# Reading a Nanobody Interface on an OB-Fold Surface

The target is the ChsH2 C-terminal OB-fold domain-containing protein from Chloroflexota, and the binder is a nanobody, a single antibody domain that meets its target mainly through three loops, CDR1, CDR2 and CDR3. All structures and binding outcomes described here were computed, and none was measured in a laboratory.

Target sequence: MINEYKNGLTKNRIIGALCPKCETKFLLPRPICNVCNNNNLEHIELSGKGVVIGFTQVAVVPTKMSKIGFSAENPYWTCIVALEEGINIPAVLNVTGIDSFKQPFIGMKVSAVFGRENRIYFEPI

Starting nanobody sequence: QVQLQESGGGLVQAGGSLRLSCAASGRGFIVLRMGWYRQAPGKERELVATITIFDRTNYADSVRGRFTIARDNAKNTVYLQMNSLNPEDTAVYYCNALIVRLRTFPRYHYWGQGTQVTVSS

Here is the predicted structure of the unmutated complex.
Amino acid sequence: MINEYKNGLTKNRIIGALCPKCETKFLLPRPICNVCNNNNLEHIELSGKGVVIGFTQVAVVPTKMSKIGFSAENPYWTCIVALEEGINIPAVLNVTGIDSFKQPFIGMKVSAVFGRENRIYFEPI
Amino acid sequence: QVQLQESGGGLVQAGGSLRLSCAASGRGFIVLRMGWYRQAPGKERELVATITIFDRTNYADSVRGRFTIARDNAKNTVYLQMNSLNPEDTAVYYCNALIVRLRTFPRYHYWGQGTQVTVSS
């Protein structure tokens, strides 16, 4: 299950699961629905489109992020994105403002971008 | 808390049209998807149509081409235009909304009270 998710990411696809009995959707492929205990779940491709429902600015950056230029003087954003399917994904939010005033806001529409190292981050639509 | 108010049901002759509307009211949430389900007497509730915050639609095969779902994002309102109605469309129509609450981020399905649609032959 986790390997199928990771393989999907290498192909720019987000693979989740759908329980056809209760219609609950999950981020990762899984054998059993933990809402209704149905054991026949379908693998589905998630849209990667959603809205920001929370965000924070990271100024004390990990070594990995400092190597690509982030710092206390150039911080980056993290967010929680609610996909249109009702699944929450925590991720880096890459807000490349055309204006110097652009900041994340609750309800900002975003789409998934697949980075190196099998990571999802989000960008404004 | 979220409240859903349906309107637009009623009695119509076969071949006629109705337009249902559903408005979501309340604070502290974002509506990810809205739609309509229906339930005829003695039958299970079934999907009719859904539309997401990105305007992606899904229709049951039985209504495809006859029904159109649309959303007004500014009013948190969904509309179902129902054309070429036949007696088999007779049911209670329920609005459904998939929302995320902004404080704790759980997803919830909310249901309206239902509106009766009756199609006479």

Residues are numbered sequentially along each chain, not by an antibody scheme.

The target site mixes greasy and charged surface. Val51, Ile53, Ile80, Ala82 and Ile106 offer hydrophobic contact, while Lys25, Lys49, Lys109 and Glu84 supply charge. In the starting design, CDR1 placed Ile30 against Val51 and Leu32 against Ala82. In CDR2, Thr52 and Arg56 engaged Glu84, and Phe54 lay across Lys49, Gly50, Glu84, Lys109 and Ile125. In CDR3, Val100, Leu102 and Phe105 covered target Ile53, and Arg107 reached Lys25 and Gly86.

Each trial below was compared with the best design so far, called the reference. The starting design was the first reference.

## Trial 1: R33Y + F105G

The replacements R33Y in CDR1 and F105G in CDR3 were predicted to diminish binding greatly, so the reference stood. Arg33 had sat near target Lys25, a like charge. Phe105 had rested against Ile53 and Ile80, with its backbone hydrogen-bonded to Asn88. The variant could not be modelled with confidence, so its new contacts are unknown. Glycine has no side chain to cover the two isoleucines, which may have contributed.

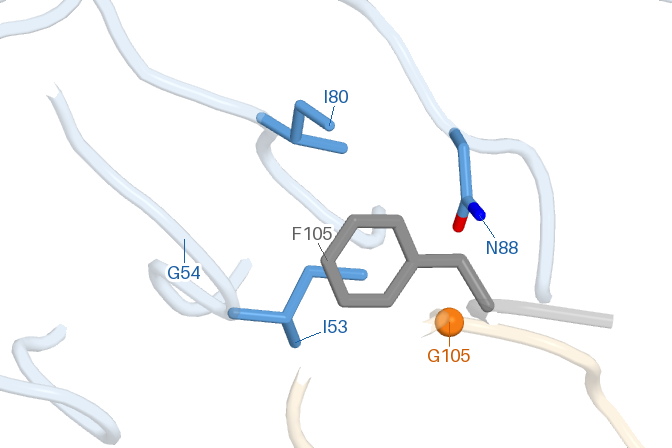
F105G, with the old side chain in gray, the new residue in orange and target residues including Ile53, Ile80 and Asn88 in blue. Dashes in these pictures mark polar contacts in a single prediction; a bond that most other predictions lack is treated as absent in the text.

## Trial 2: R107W

R107W, a single replacement in CDR3, ranked worse by prediction, and the reference was kept. The side chain of Arg107 had hydrogen-bonded to the backbone of Lys25 and Gly86 while also lying against Gly86. No reliable placement emerged for Trp107. Its large, mostly nonpolar ring was probably a poor substitute for arginine's several hydrogen-bonding groups.

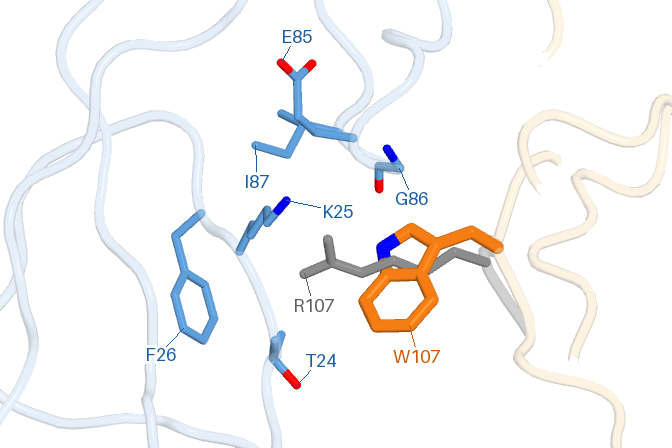
R107W beside target residues Lys25, Gly86 and their neighbors.

## Trial 3: R56D + F105Y

With R56D in CDR2 and F105Y in CDR3, computed binding went down, and the reference did not change. Arg56 had paired with Glu84 despite sitting near Lys49. Asp56 reversed this, pairing with Lys49 but placing a like charge near Glu84. Tyr105 kept Phe105's contacts and added a side-chain hydrogen bond to the backbone of Ile53. Repulsion from Glu84 may have outweighed that gain, though the pair was not separated.

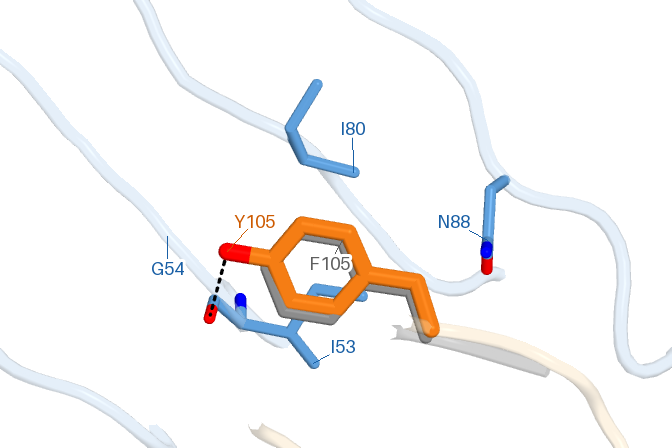
F105Y near target residues Ile53, Ile80 and Asn88.

## Trial 4: R33N + L98F

R33N in CDR1 and L98F in CDR3 together ranked far worse in the predictions; the reference remained. Asn33 removed a positive charge from beside Lys25, which might have been expected to help. Leu98 had made only slight contact with Glu84, Glu85 and Gly86. Since the variant's pose was unreliable, the contacts cannot show which replacement did the harm, or how.

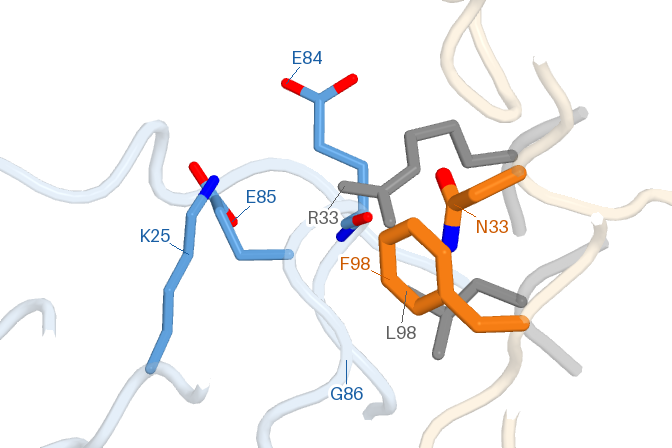
R33N and L98F laid onto the earlier design's pose, near target residues Lys25, Glu84, Glu85 and Gly86.

## Trial 5: I30P + R56E

The replacements I30P in CDR1 and R56E in CDR2 were predicted to diminish binding by a large margin, leaving the reference in place. Ile30 had rested against Val51, and Arg56 had formed its salt bridge with Glu84. The model gave no dependable pose for the variant. Putting a negative charge at position 56, where Glu84 lies close by, is a plausible part of the problem, but proline at position 30 may matter too.

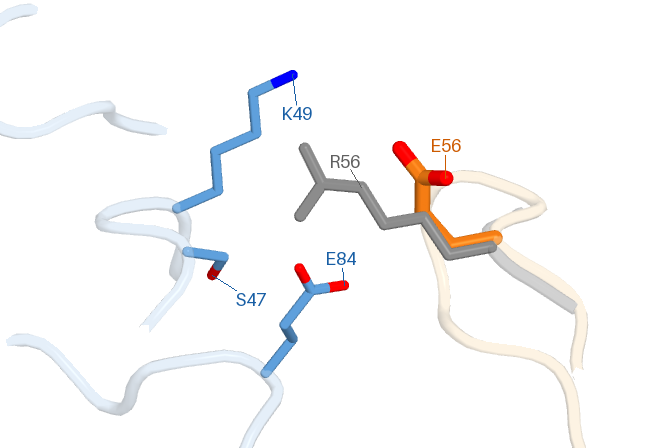
R56E laid onto the earlier design's pose, near target residues Ser47, Lys49 and Glu84.

## Trial 6: F105H + R107H

F105H and R107H, both in CDR3, were predicted to boost binding, and the pair was carried forward as the new reference. His105 still covered Ile53 but no longer Ile80. Its side chain gained a hydrogen bond to the backbone of Ile53, and its own backbone kept the bond to Asn88. His107 gave up Arg107's bonds to Lys25 and Gly86, but hydrogen-bonded to Asn88 and lay against Gly86 and Asn88. Histidine's polar aromatic ring can do both jobs, which may explain the gain; the two contributions remain unseparated.

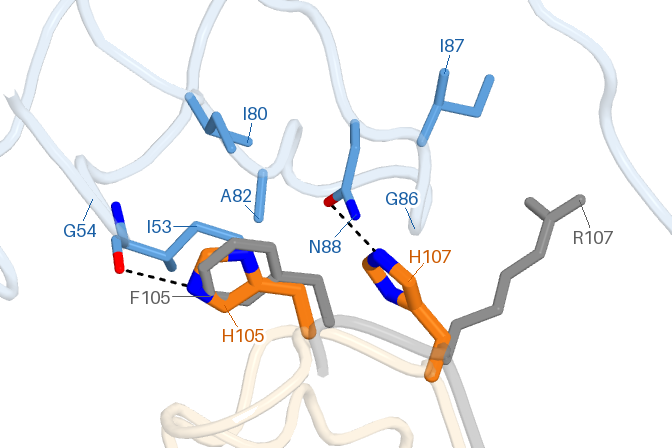
F105H and R107H near target residues Ile53, Gly86, Ile87 and Asn88.

## Trial 7: R33K + I99V

For R33K in CDR1 and I99V in CDR3, computed binding went up. Both were kept, giving a reference with Lys33, Val99, His105 and His107. Lys33 stayed near Lys25, just as Arg33 had, and neither Ile99 nor Val99 held a lasting contact with the target. The contacts therefore do not explain the improvement.

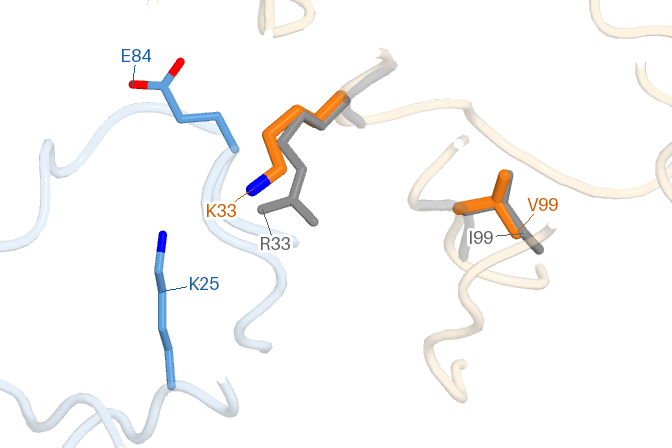
R33K and I99V, with target residues Lys25 and Glu84.

## Trial 8: P106R

The single replacement P106R in CDR3 ranked better by prediction and joined the reference. Neither Pro106 nor Arg106 had a stable contact with the target, although both neighbors, His105 and His107, did. Nothing in the listed contacts accounts for the gain.

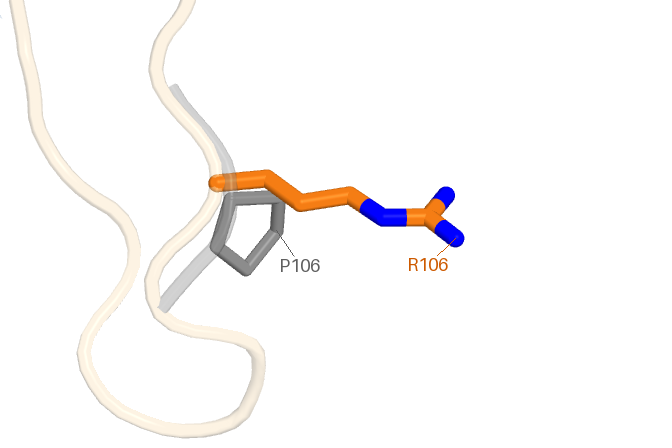
P106R, with no target residue close enough to be drawn.

## Trial 9: I53Y

I53Y, alone in CDR2, was predicted to diminish binding, so the reference held. The binder's Ile53 had used its backbone to hydrogen-bond to Lys109. Tyr53 lost that bond, though its ring lay against Val51 and Lys109. Elsewhere, Leu32 lost contact with Glu84, and His107 with Ile87. The larger side chain may have gained surface at the expense of the surrounding fit.

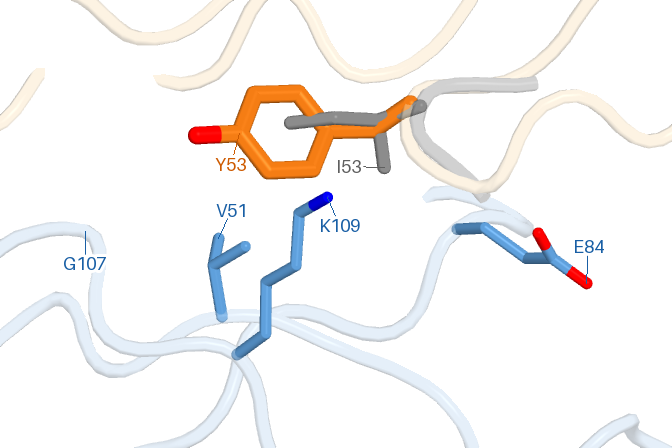
I53Y near target residues Val51, Glu84 and Lys109.

## Trial 10: I30A + T52R

I30A in CDR1 and T52R in CDR2 ranked far worse in the computed comparison, and the reference was retained. Ile30 had covered Val51, while Thr52 had hydrogen-bonded to Glu84 and rested against it. The variant's pose was not trustworthy. Alanine offers Val51 less hydrophobic surface, a likely cost, and whatever attraction Arg52 had for Glu84 did not rescue the pair.

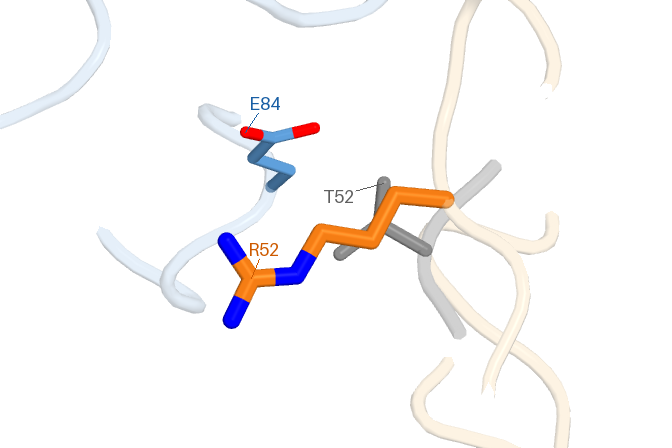
T52R near target residue Glu84.

## Trial 11: T52L + I53L

With T52L and I53L, adjacent in CDR2, computed binding went down and the reference stayed. Leu52 still touched Glu84 but lost the hydrogen bond. The backbone bond at position 53 moved from Lys109 to Glu84, and Phe54 also gained a backbone bond to Glu84. Meanwhile, Arg56 lost its salt bridge there. Leucine's nonpolar side chain cannot replace threonine's hydrogen bond, which may be one reason for the decline.

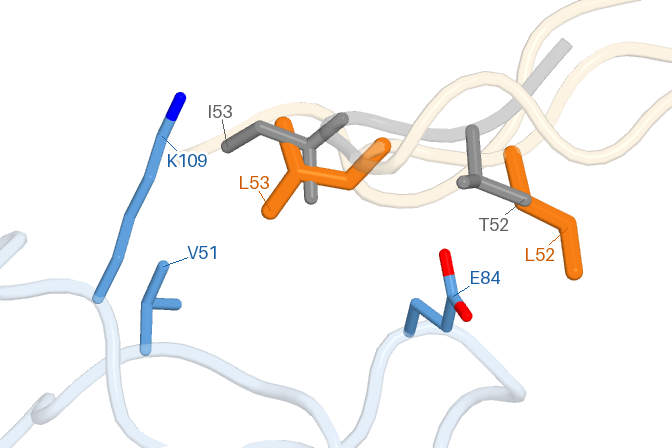
T52L and I53L near target residues Val51, Glu84 and Lys109.

## Trial 12: R56T + H105F

R56T in CDR2 and H105F in CDR3 left predicted binding about the same, so the reference was not replaced. Thr56 made only slight contact with Lys49 and Glu84, losing Arg56's salt bridge. Phe105 lost the side-chain bond to Ile53 but regained contact with Ile80, and its backbone still bonded to Asn88. Added greasy contact may have offset lost polar contact, though the pair cannot prove it.

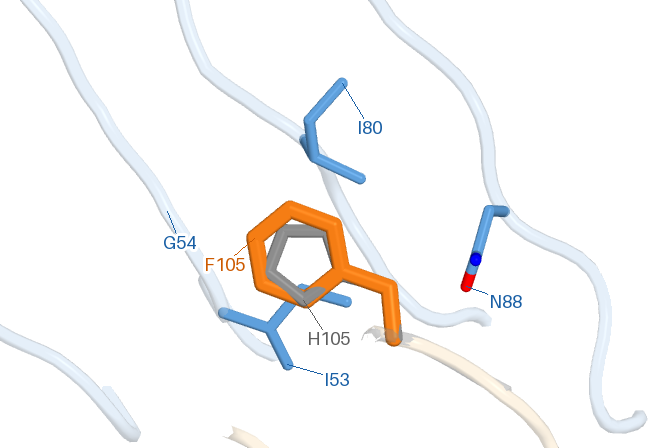
H105F near target residues Ile53, Ile80 and Asn88.

## Trial 13: I53A + L98K

I53A in CDR2 and L98K in CDR3 ranked worse by prediction, and the reference was unchanged. Ala53 kept the backbone bond to Lys109, and the side chain of Lys98 gained one to the backbone of Glu85. Yet Leu32 lost contact with Glu84, His107 lost Ile87, and Lys33 moved away from Lys25. The smaller, less hydrophobic Ala53 may have supported the interface less well.

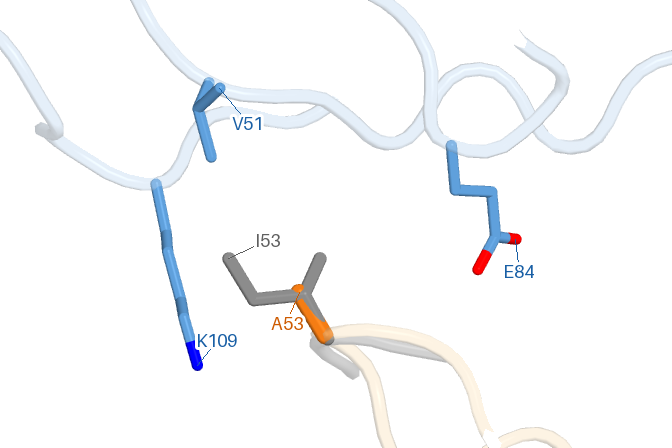
I53A near target residues Val51, Glu84 and Lys109.

## Trial 14: T52V + R56Y

The CDR2 replacements T52V and R56Y were predicted to diminish binding greatly; the reference remained. Val52 had only slight contact with Glu84 and no hydrogen bond to it. Tyr56 hydrogen-bonded to Lys49 but gave up the salt bridge with Glu84, and Leu32 lost its contact with Glu84 as well. Leaving that negative charge without its polar and charged partners probably hurt.

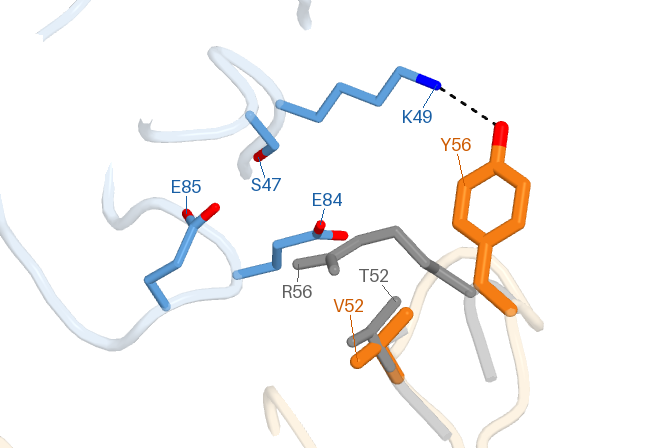
T52V and R56Y near target residues Lys49, Glu84 and Glu85.

## Trial 15: R56E + V100L

R56E in CDR2 and V100L in CDR3 ranked far worse in the predictions, and the reference stood. Glu56 paired with Lys49 but sat near the like charge of Glu84. Leu100 kept Val100's contact with Ile53 and lost the one with Ala82. Leu32 also lost Ala82, and His107 lost Ile87. Charge repulsion at Glu84 is a reasonable partial explanation.

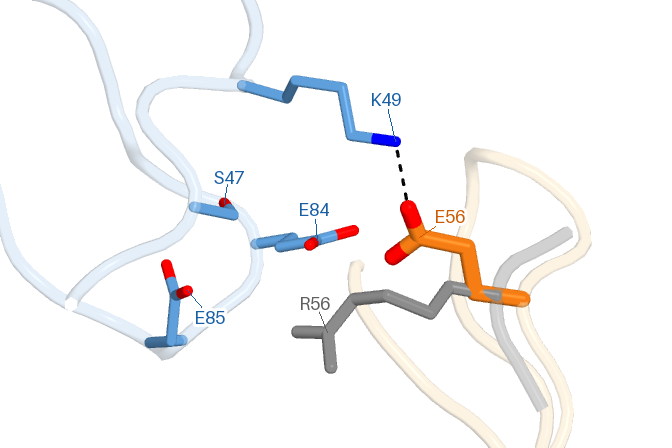
R56E near target residues Lys49, Glu84 and Glu85.

## The final design

The best design was the reference set in Trial 8, carrying R33K + I99V + F105H + P106R + R107H. It was predicted to bind far better than the starting design.

Final nanobody sequence: QVQLQESGGGLVQAGGSLRLSCAASGRGFIVLKMGWYRQAPGKERELVATITIFDRTNYADSVRGRFTIARDNAKNTVYLQMNSLNPEDTAVYYCNALVVRLRTHRHYHYWGQGTQVTVSS

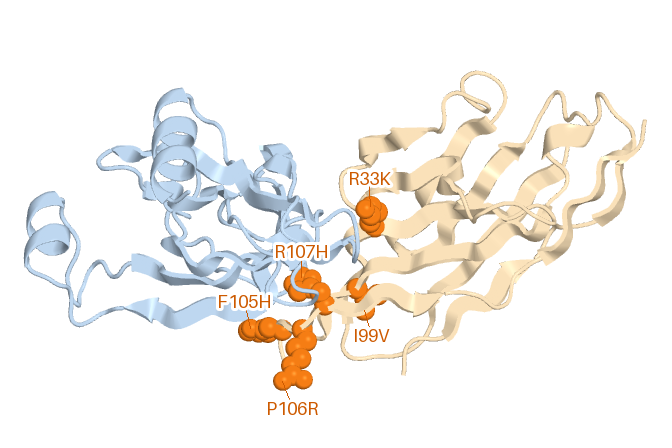
The whole final complex, with the target in pale blue, the nanobody in pale orange and the side chains that differ from the start as orange spheres.

## What this target wants from a binder

The predictions favor a hydrophobic core ringed by well-matched polar contacts. Ile30 suits Val51, and Leu32, Val100 and Leu102 cover the patch around Ala82, Ile53 and Ile106. Phe54 spans much of the site, but like Leu32 and Leu102 it was never replaced, so its importance is inferred from contacts alone.

Glu84 favors a hydrogen-bonding threonine at position 52 and a positive arginine at position 56. Acidic residues at 56 fared badly in every pairing, even when they reached Lys49. The salt bridge may not be indispensable, since R56T with H105F changed little. At position 53, isoleucine outdid tyrosine alone, and leucine and alanine in pairs.

Position 105 favors an aromatic side chain against Ile53. Histidine arrived with a gain, but phenylalanine was not clearly inferior. At 107, tryptophan ranked worse than arginine, while histidine, introduced alongside F105H, reached Asn88. Lysine at 33 and arginine at 106 also appear favorable, for reasons the contacts do not reveal.

The predictions advise against negative charge facing Glu84, loss of hydrophobic cover over Val51 and Ile53, and trading the hydrogen bond at position 52 for greasy bulk. Where replacements came in pairs, these lessons remain provisional.